The binder covered a loop-rich surface of an FCP1 homology domain-containing protein from Cytophagales, where exposed aromatic side chains lay among acidic and basic ones. Each effect reported here reflects how a structure prediction model judged the interface, so structures and outcomes alike were computed, not measured.

Target sequence: MIRLYLDIDGVLLTKRNTQSPDFGAEFIVFVTQYFDCYWLTTHCRGLAHTAVQYLASFYGVSTLQHLQAVKATMWETLKTEAIDFSTDFYWLEDAPFKSEQLALHKHGLTDRLLLVDLDLDKAFELRKHKMYLEELLTATE

Starting binder, a helical miniprotein of 79 residues: QNPEKVKARARRFIQLLLEIYELVKNAKDPEDREEYRRMLRRLARRISFFLADHREFRGDPIFKILAALLKLIEKFLKQ

Computed backbone of the complex, before any changes:
């Protein structure tokens, strides 16, 4: 199963007016069903429930139940510290640091970073990433 | 919850704040300096959540130091 590292701010929540993006709930249901999901967010402080608790005022109970499958990570300075580079992974992130991008580049894995821009096309951005991730699932079969 | 593990994390956060602050001070390239300031900002947010999660330790000397240092870093980042 492909591993998927998930940010919250700028990926599952908008940054300007903090709310669920269009297609957000559908995207969550999709990725939690088909990918091995891990939190890669400041809201996961070694415990996955703190990330889900933060999302509880933005998503419905059914969606929150799916989020229970997302696993915790721990990192100190750079999110790439928590990435297992030996796995088949992708990373959804809106604002990676230059140092984090360099870590991926050193492993030849710059294509594993999926940049999310919820401001570019609010209605389509997460649907675009779902379509790409679906292609990955069919390619591995 | 293991109190000694929580205090060890607080000590680690103090160390990280000081190390990244030093990176900001010593950066010669303005682009690198801005990157280190963003790292410091993200770390400060994590520490704020950590302190809120462990209010029972508010009186502990290490937590007082961390909270004071966090305030200084937040003031520095406004500049």
């Amino acid at each position: 199963m492909i591993r998927l590292y998930l940010d919250i701010d700028g990926v599952l929540l908008t940054k300007r007016n903090t709310q669920s993006p269009d297609f957000g709930a559908e995207f969550i249901v999709f990725v939690t069903q088909y990918f091995d999901c891990y939190w890669l967010t400041t809201h996961c402080r070694g415990l996955a429930h703190t990330a889900v608790q933060y999302l509880a005022s933005f998503y419905g109970v059914s969606t929150l139940q799916h989020l229970q499958a997302v696993k915790a990570t721990m990192w100190e300075t750079l999110k790439t510290e928590a990435i297992d580079f030996s796995t088949d992974f992708y990373w959804l992130e809106d604002a990676p640091f230059k140092s984090e991008q360099l870590a991926l580049h050193k492993h030849g894995l710059t294509d594993r970073l999926l940049l999310v821009d919820l401001d570019l096309d609010k209605a389509f951005e997460l649907r675009k990433h779902k379509m790409y991730l679906e292609e990955l699932l069919t390619a591995t079969e | 919850q293991n109190p000694e593990k929580v205090k060890a994390r607080a000590r680690r956060f103090i160390q990280l704040l000081l190390e990244i602050y030093e990176l900001v001070k010593n950066a010669k390239d303005p682009e690198d300096r801005e990157e280190y300031r963003r790292m410091l900002r993200r770390l400060a947010r994590r520490i704020s959540f950590f302190l809120a999660d462990h209010r029972e330790f508010r009186g502990d000397p290490i937590f007082k130091i961390l909270a004071a240092l966090l305030k200084l870093i937040e003031k520095f980042l406004k500049q």

The binder's second helix lay across target Thr42, His43, Trp75 and Phe97, while its first helix met target Glu76. Every mutant was built on, and compared with, the best design up to that point, called the baseline. All substitutions were in the binder.

The first mutant combined E34K, M39Q and R45K in the second helix. Binder Glu34 had no steady partner, Met39 packed against target Phe97, and binder Arg45 formed a salt bridge with target Asp9 and a hydrogen bond with His43. The set was predicted to weaken binding. No reliable pose emerged, so the loss could not be traced to a particular contact.

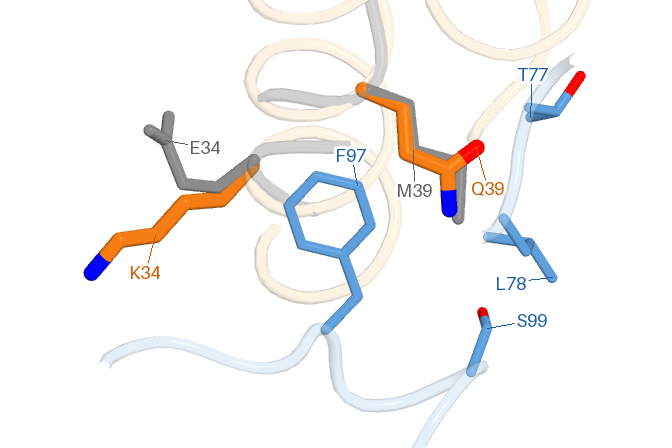
M39Q and E34K laid onto the baseline pose near target Thr77, Leu78, Phe97 and Ser99, with old side chains gray, new ones orange and target residues blue. Dashes in these pictures mark polar contacts in a single prediction; the description keeps to bonds found in a majority of the models.

Next came I20V, R38K and R46Q. Binder Ile20 grazed target Thr77, and Arg38 rested on target Phe97. Binder Arg46 lay against target Thr42, Trp75 and Glu76, hydrogen bonding to the backbone of the latter two. Predicted binding strengthened greatly, and this became the baseline. Val20 and Lys38 kept their predecessors' contacts, while Gln46 still packed on target Thr42 and Trp75 and bonded to the Glu76 backbone. A shorter, neutral amide may have fitted this niche more easily than arginine, though its share of the gain was not isolated.

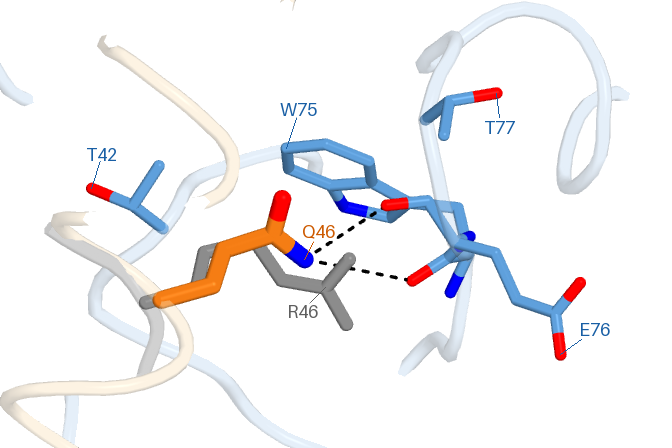
R46Q beside target Thr42, Trp75, Glu76 and Thr77.

E31W, M39L and F49E altered binder Glu31, which paired with target Lys98; Met39, which now touched target Leu78 and Phe97; and Phe49, which covered target Thr42, His43 and Arg45. The model predicted much weaker binding and could not place the binder with confidence. Losing a salt bridge and exchanging a packed ring for a carboxylate were both plausible costs.

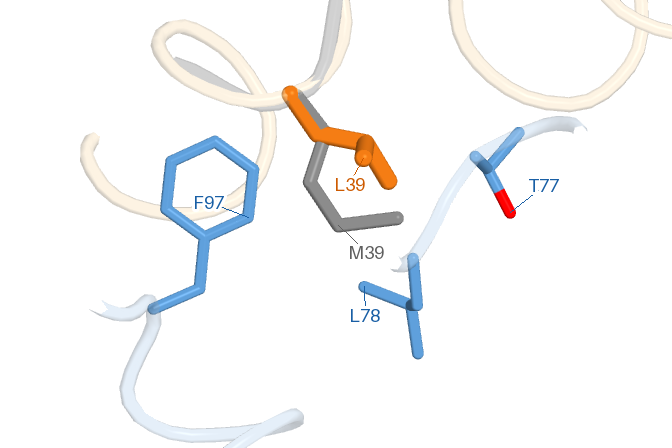
M39L laid onto the baseline pose, with target Thr77, Leu78 and Phe97.

The following mutant carried K38F, F50A and D53S. Binder Lys38 leaned on target Phe97, Phe50 brushed target Arg45, and Asp53 formed a salt bridge with that arginine. A large drop in binding was predicted, with no dependable pose. Serine could not supply the charge pairing, and alanine at 50 may have left the binder less well packed.

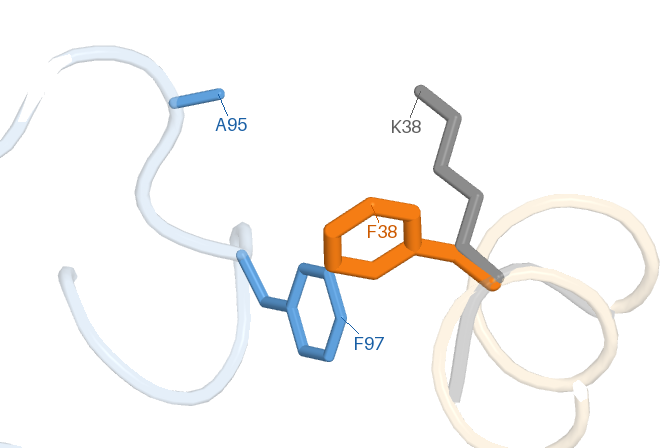
K38F laid onto the baseline pose, with target Ala95 and Phe97.

With E31F, K38Y and F49L, the contacts at stake were binder Glu31 with target Lys98, Lys38 with target Phe97, and Phe49 with target Thr42, His43 and Arg45. These substitutions were predicted to weaken binding sharply, and the pose was uncertain. Aromatic rings at 31 and 38 had each now appeared in two unfavorable mutants, hinting that these positions suited charged side chains better.

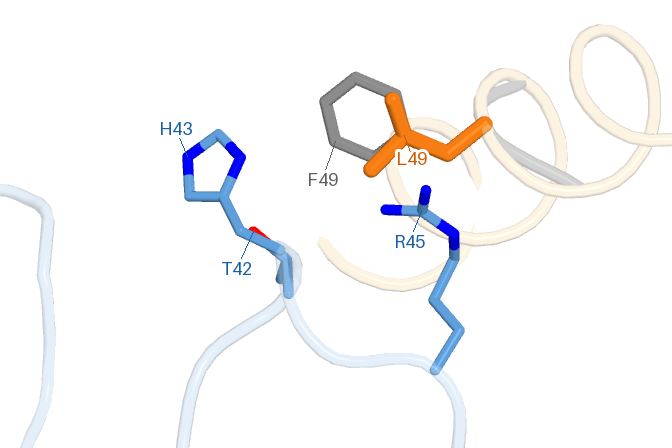
F49L laid onto the baseline pose, with target Thr42, His43 and Arg45.

M39Q and R45K were then tried with R41E. Binder Met39 packed on target Leu78 and Phe97, Arg41 had no steady contact, and binder Arg45 engaged target Asp9, Thr42 and His43. The combination was predicted to strengthen binding greatly and was carried forward.

The pose shifted. Gln39 lay against target Ala95, Pro96 and Phe97 and hydrogen bonded to the Pro96 backbone, which methionine's side chain could not do. Lys45 held target Asp9 and His43, while Glu41 stayed free. In the first helix, binder Arg9 reached target Glu76, Phe13 met Thr77, and Leu16 moved from Glu76 to Phe97. Binder Glu31 lost its salt bridge to target Lys98, and Glu35 its bond to that residue's backbone. Because M39Q and R45K had also been in the first mutant, their value apparently depended on the surrounding sequence.

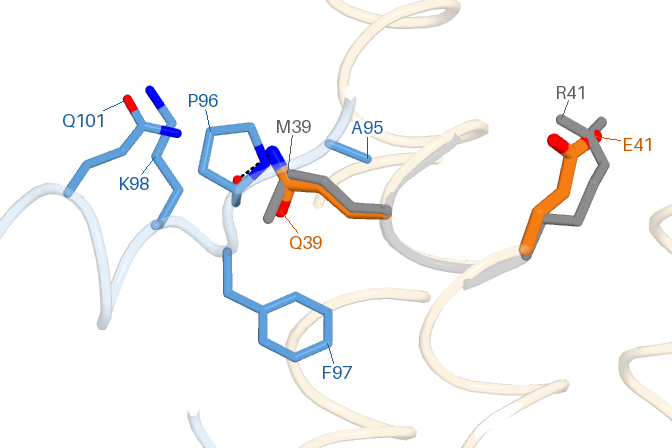
M39Q and R41E, with the old binder laid onto the new pose, near target Ala95, Pro96, Phe97, Lys98 and Gln101.

The next substitutions were E34Q, K45Q and Q46R. Binder Glu34 was still unpartnered, and Lys45 bound target Asp9 and His43. Gln46 now sat against target Thr42, Trp75 and Phe97 and bonded to the Thr77 backbone. Binding was predicted to be far weaker, and no trustworthy pose was found. Glutamine at 45 lacked a charge to offer target Asp9, and arginine may have crowded position 46.

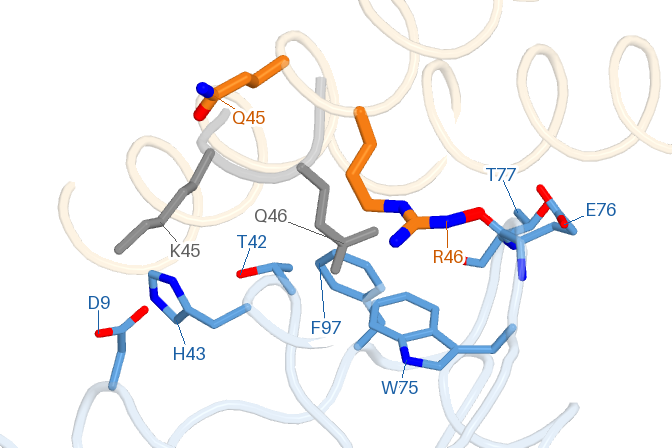
Q46R and K45Q with target Asp9, Thr42, His43, Trp75, Glu76, Thr77 and Phe97.

Q39F, R42M and F49D followed. Binder Gln39 held the target Pro96 backbone, and Phe49 touched target Thr42. Binder Arg42 packed on target Lys79, Ala95 and Phe97, bonded to the Ala95 backbone and paired with Glu100, despite the like charge of Lys79. The prediction was a steep loss of binding, with no settled pose. Neither phenylalanine nor methionine could reproduce those polar links, which probably contributed.

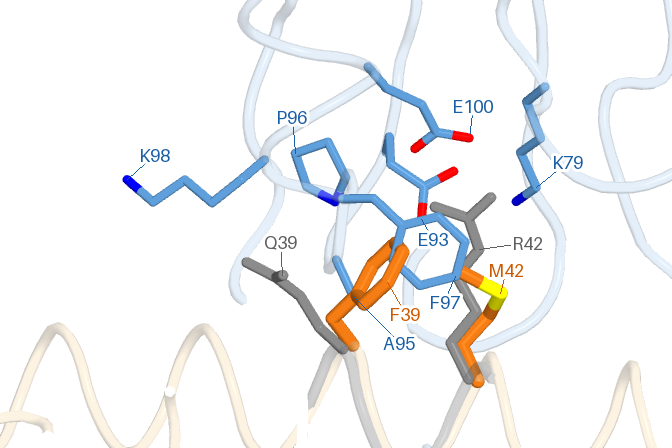
R42M and Q39F laid onto the baseline pose, with target Lys79, Glu93, Ala95, Pro96, Phe97, Lys98 and Glu100.

Another mutant joined E35Q, Q39M and Q46F. Binder Glu35 formed a salt bridge with target Lys98, while Gln39 and Gln46 bonded to the backbone of target Pro96 and Thr77, respectively. It was predicted to weaken binding severely, and its placement was unreliable. Both glutamines had given way to nonpolar side chains, suggesting that packing alone served these backbone sites poorly.

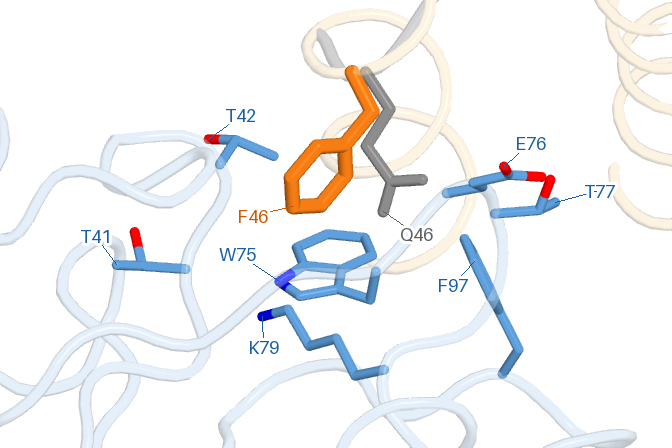
Q46F laid onto the baseline pose, with target Thr41, Thr42, Trp75, Glu76, Thr77, Lys79 and Phe97.

Of the residues changed by Q15G, K45E and E56Q, only binder Lys45 had steady partners, target Asp9 and His43. Gln15 lay in the first helix and Glu56 in a loop. Predicted binding weakened. Glu45 put a negative charge close to target Asp9, and binder Glu35 lost its salt bridge to target Lys98. Repulsion was the likeliest explanation, although glycine may also have loosened the first helix.

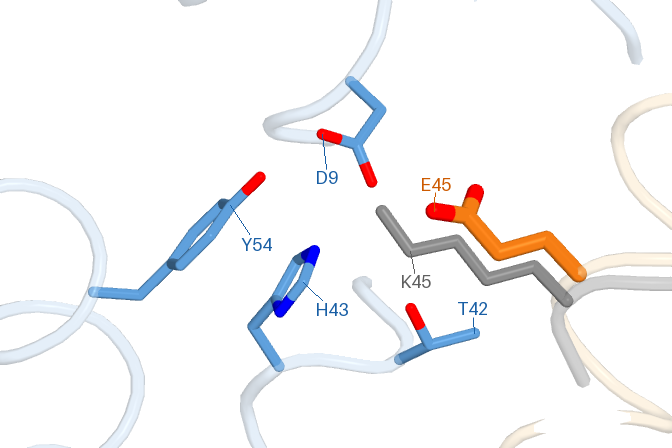
K45E with target Asp9, Thr42, His43 and Tyr54.

L23T, Q39G and F49L replaced binder Leu23, which skimmed target Lys98; Gln39, which lay along target Ala95, Pro96 and Phe97; and Phe49, which touched target Thr42. The model pointed to much weaker binding and gave no clear pose. Glycine had no side chain to pack or bond with and tends to destabilize helices, making it a reasonable suspect.

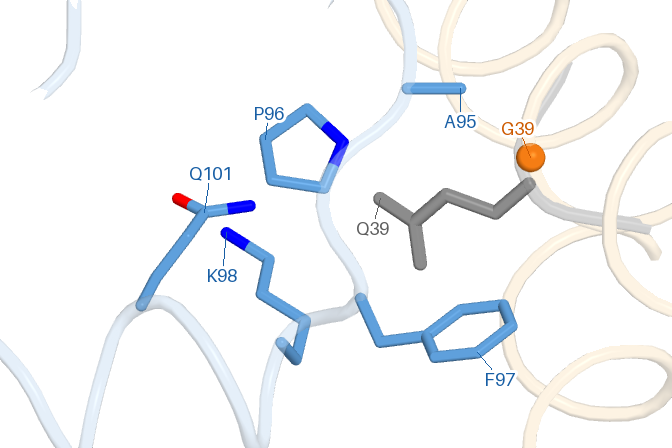
Q39G laid onto the baseline pose, with target Ala95, Pro96, Phe97, Lys98 and Gln101.

R12Q, K38R and L43D came next. Binder Arg12 paired with target Glu76, Lys38 now paired with target Asp117, and Leu43 packed on target Phe97. Together they were predicted to weaken binding heavily, leaving the pose unresolved. Position 38 kept its charge, so the likelier costs were neutralizing position 12 and setting aspartate against a hydrophobic ring.

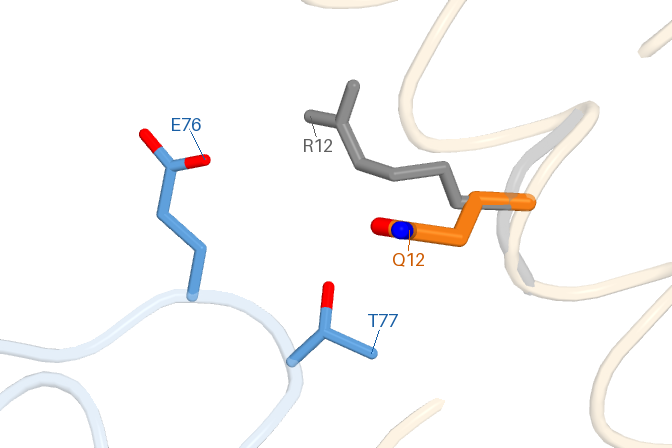
R12Q laid onto the baseline pose, with target Glu76 and Thr77.

The next mutant carried R9I, E34K and F63M. Binder Arg9 packed on target Glu76 and formed a salt bridge with it, whereas Glu34 and the third helix's Phe63 had no steady contacts. This set was predicted to strengthen binding and became the baseline. Ile9 kept the packing without the charge, Met63 remained off the interface, and Lys34 gained a salt bridge to target Asp117. That pair may have explained the gain, but E34K had not helped evidently in the first mutant, so it probably relied on the intervening changes.

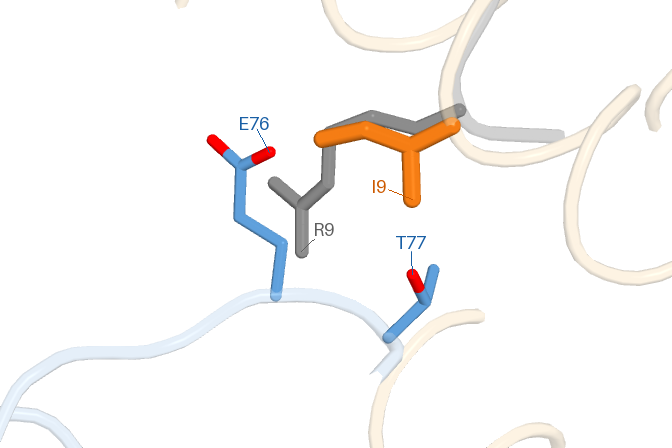
R9I beside target Glu76 and Thr77.

Q39K, L43M and F49Y changed binder Gln39 and Leu43, both against target Phe97, and Phe49, which again covered target Thr42, His43 and Arg45. Gln39 also bonded to the target Pro96 backbone. Binding was predicted to fall a long way, with no convincing pose. The substitutions at 43 and 49 were chemically mild, while lysine near target Lys98 may have introduced repulsion.

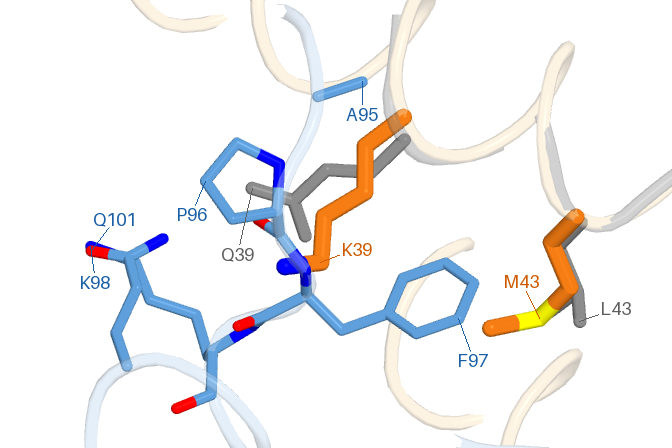
Q39K and L43M laid onto the baseline pose, with target Ala95, Pro96, Phe97, Lys98 and Gln101.

F49L was then combined with A52F and K71R. Binder Phe49 lay over target Thr42, His43 and Arg45, and neither Ala52 nor Lys71 had a steady partner. Predicted binding was essentially unchanged, and the baseline stayed. Leu49 touched only target Thr42, and Phe52 and Arg71 made no steady contacts. Binder Lys45 lost its bond to target His43, while Leu23 gained packing on target Lys98. Leucine was therefore tolerated here, suggesting that the earlier losses involving F49L owed more to its companions.

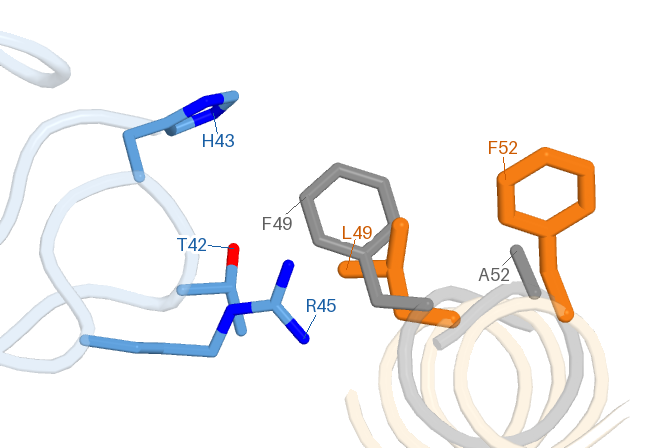
F49L and A52F near target Thr42, His43 and Arg45.

L16Y, Q39W and F49W enlarged binder Leu16, which touched target Phe97; Gln39, which held target Pro96 and Phe97; and Phe49, which met target Thr42, His43 and Arg45. The mutant was predicted to weaken binding drastically and could not be positioned reliably. Larger rings at both 16 and 39 may have overcrowded target Phe97.

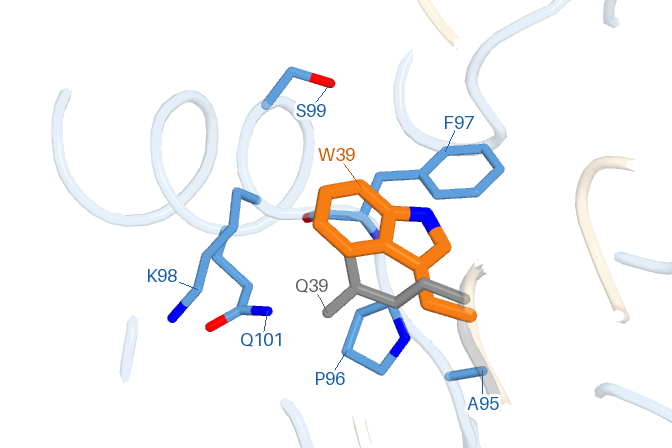
Q39W laid onto the baseline pose, with target Ala95, Pro96, Phe97, Lys98, Ser99 and Gln101.

The best design overall carried R9I, I20V, E34K, R38K, M39Q, R41E, R45K, R46Q and F63M. Its interface was confidently modelled, and it was predicted to bind far more strongly than the starting binder. It contained every substitution from the first mutant, a reminder that an unfavorable combination did not rule out its parts.

Final sequence: QNPEKVKAIARRFIQLLLEVYELVKNAKDPEDRKEYRKQLERLAKQISFFLADHREFRGDPIMKILAALLKLIEKFLKQ

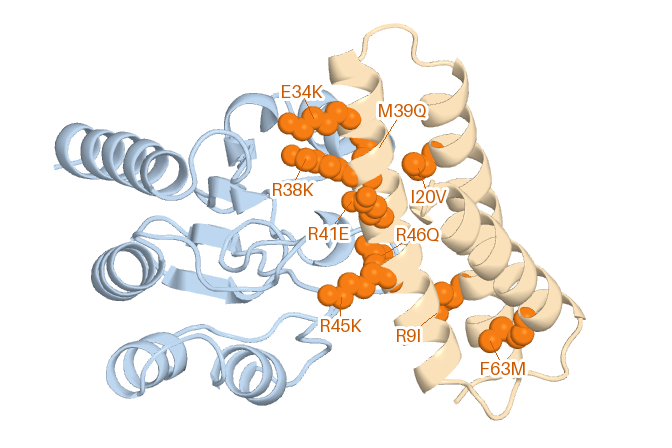
The final complex, with the target pale blue, the binder pale orange and side chains that differ from the start as orange spheres.

The predictions favored a binder that enclosed target Phe97 with leucines at 16 and 43 and with side chains able to both pack and bond to backbone: Gln39 to target Pro96, Arg42 to Ala95, and Gln46 to Thr77. Around this center they favored complementary charges. Binder Lys45 faced target Asp9, Arg42 faced Glu100, Lys34 and Lys38 faced Asp117, Lys5 and Arg12 faced Glu76, and Asp53 faced target Arg45. Position 49 suited a hydrophobic side chain over target Thr42, either phenylalanine or leucine.

The predictions disfavored mutants with a neutral or acidic residue at 45, an acid at 43 or 49, aromatic rings at 31 or 38, or replacements for the established glutamines at 39 and 46. Since substitutions always came in groups, these preferences were inferences, with the most direct structural support for keeping a positive charge opposite target Asp9.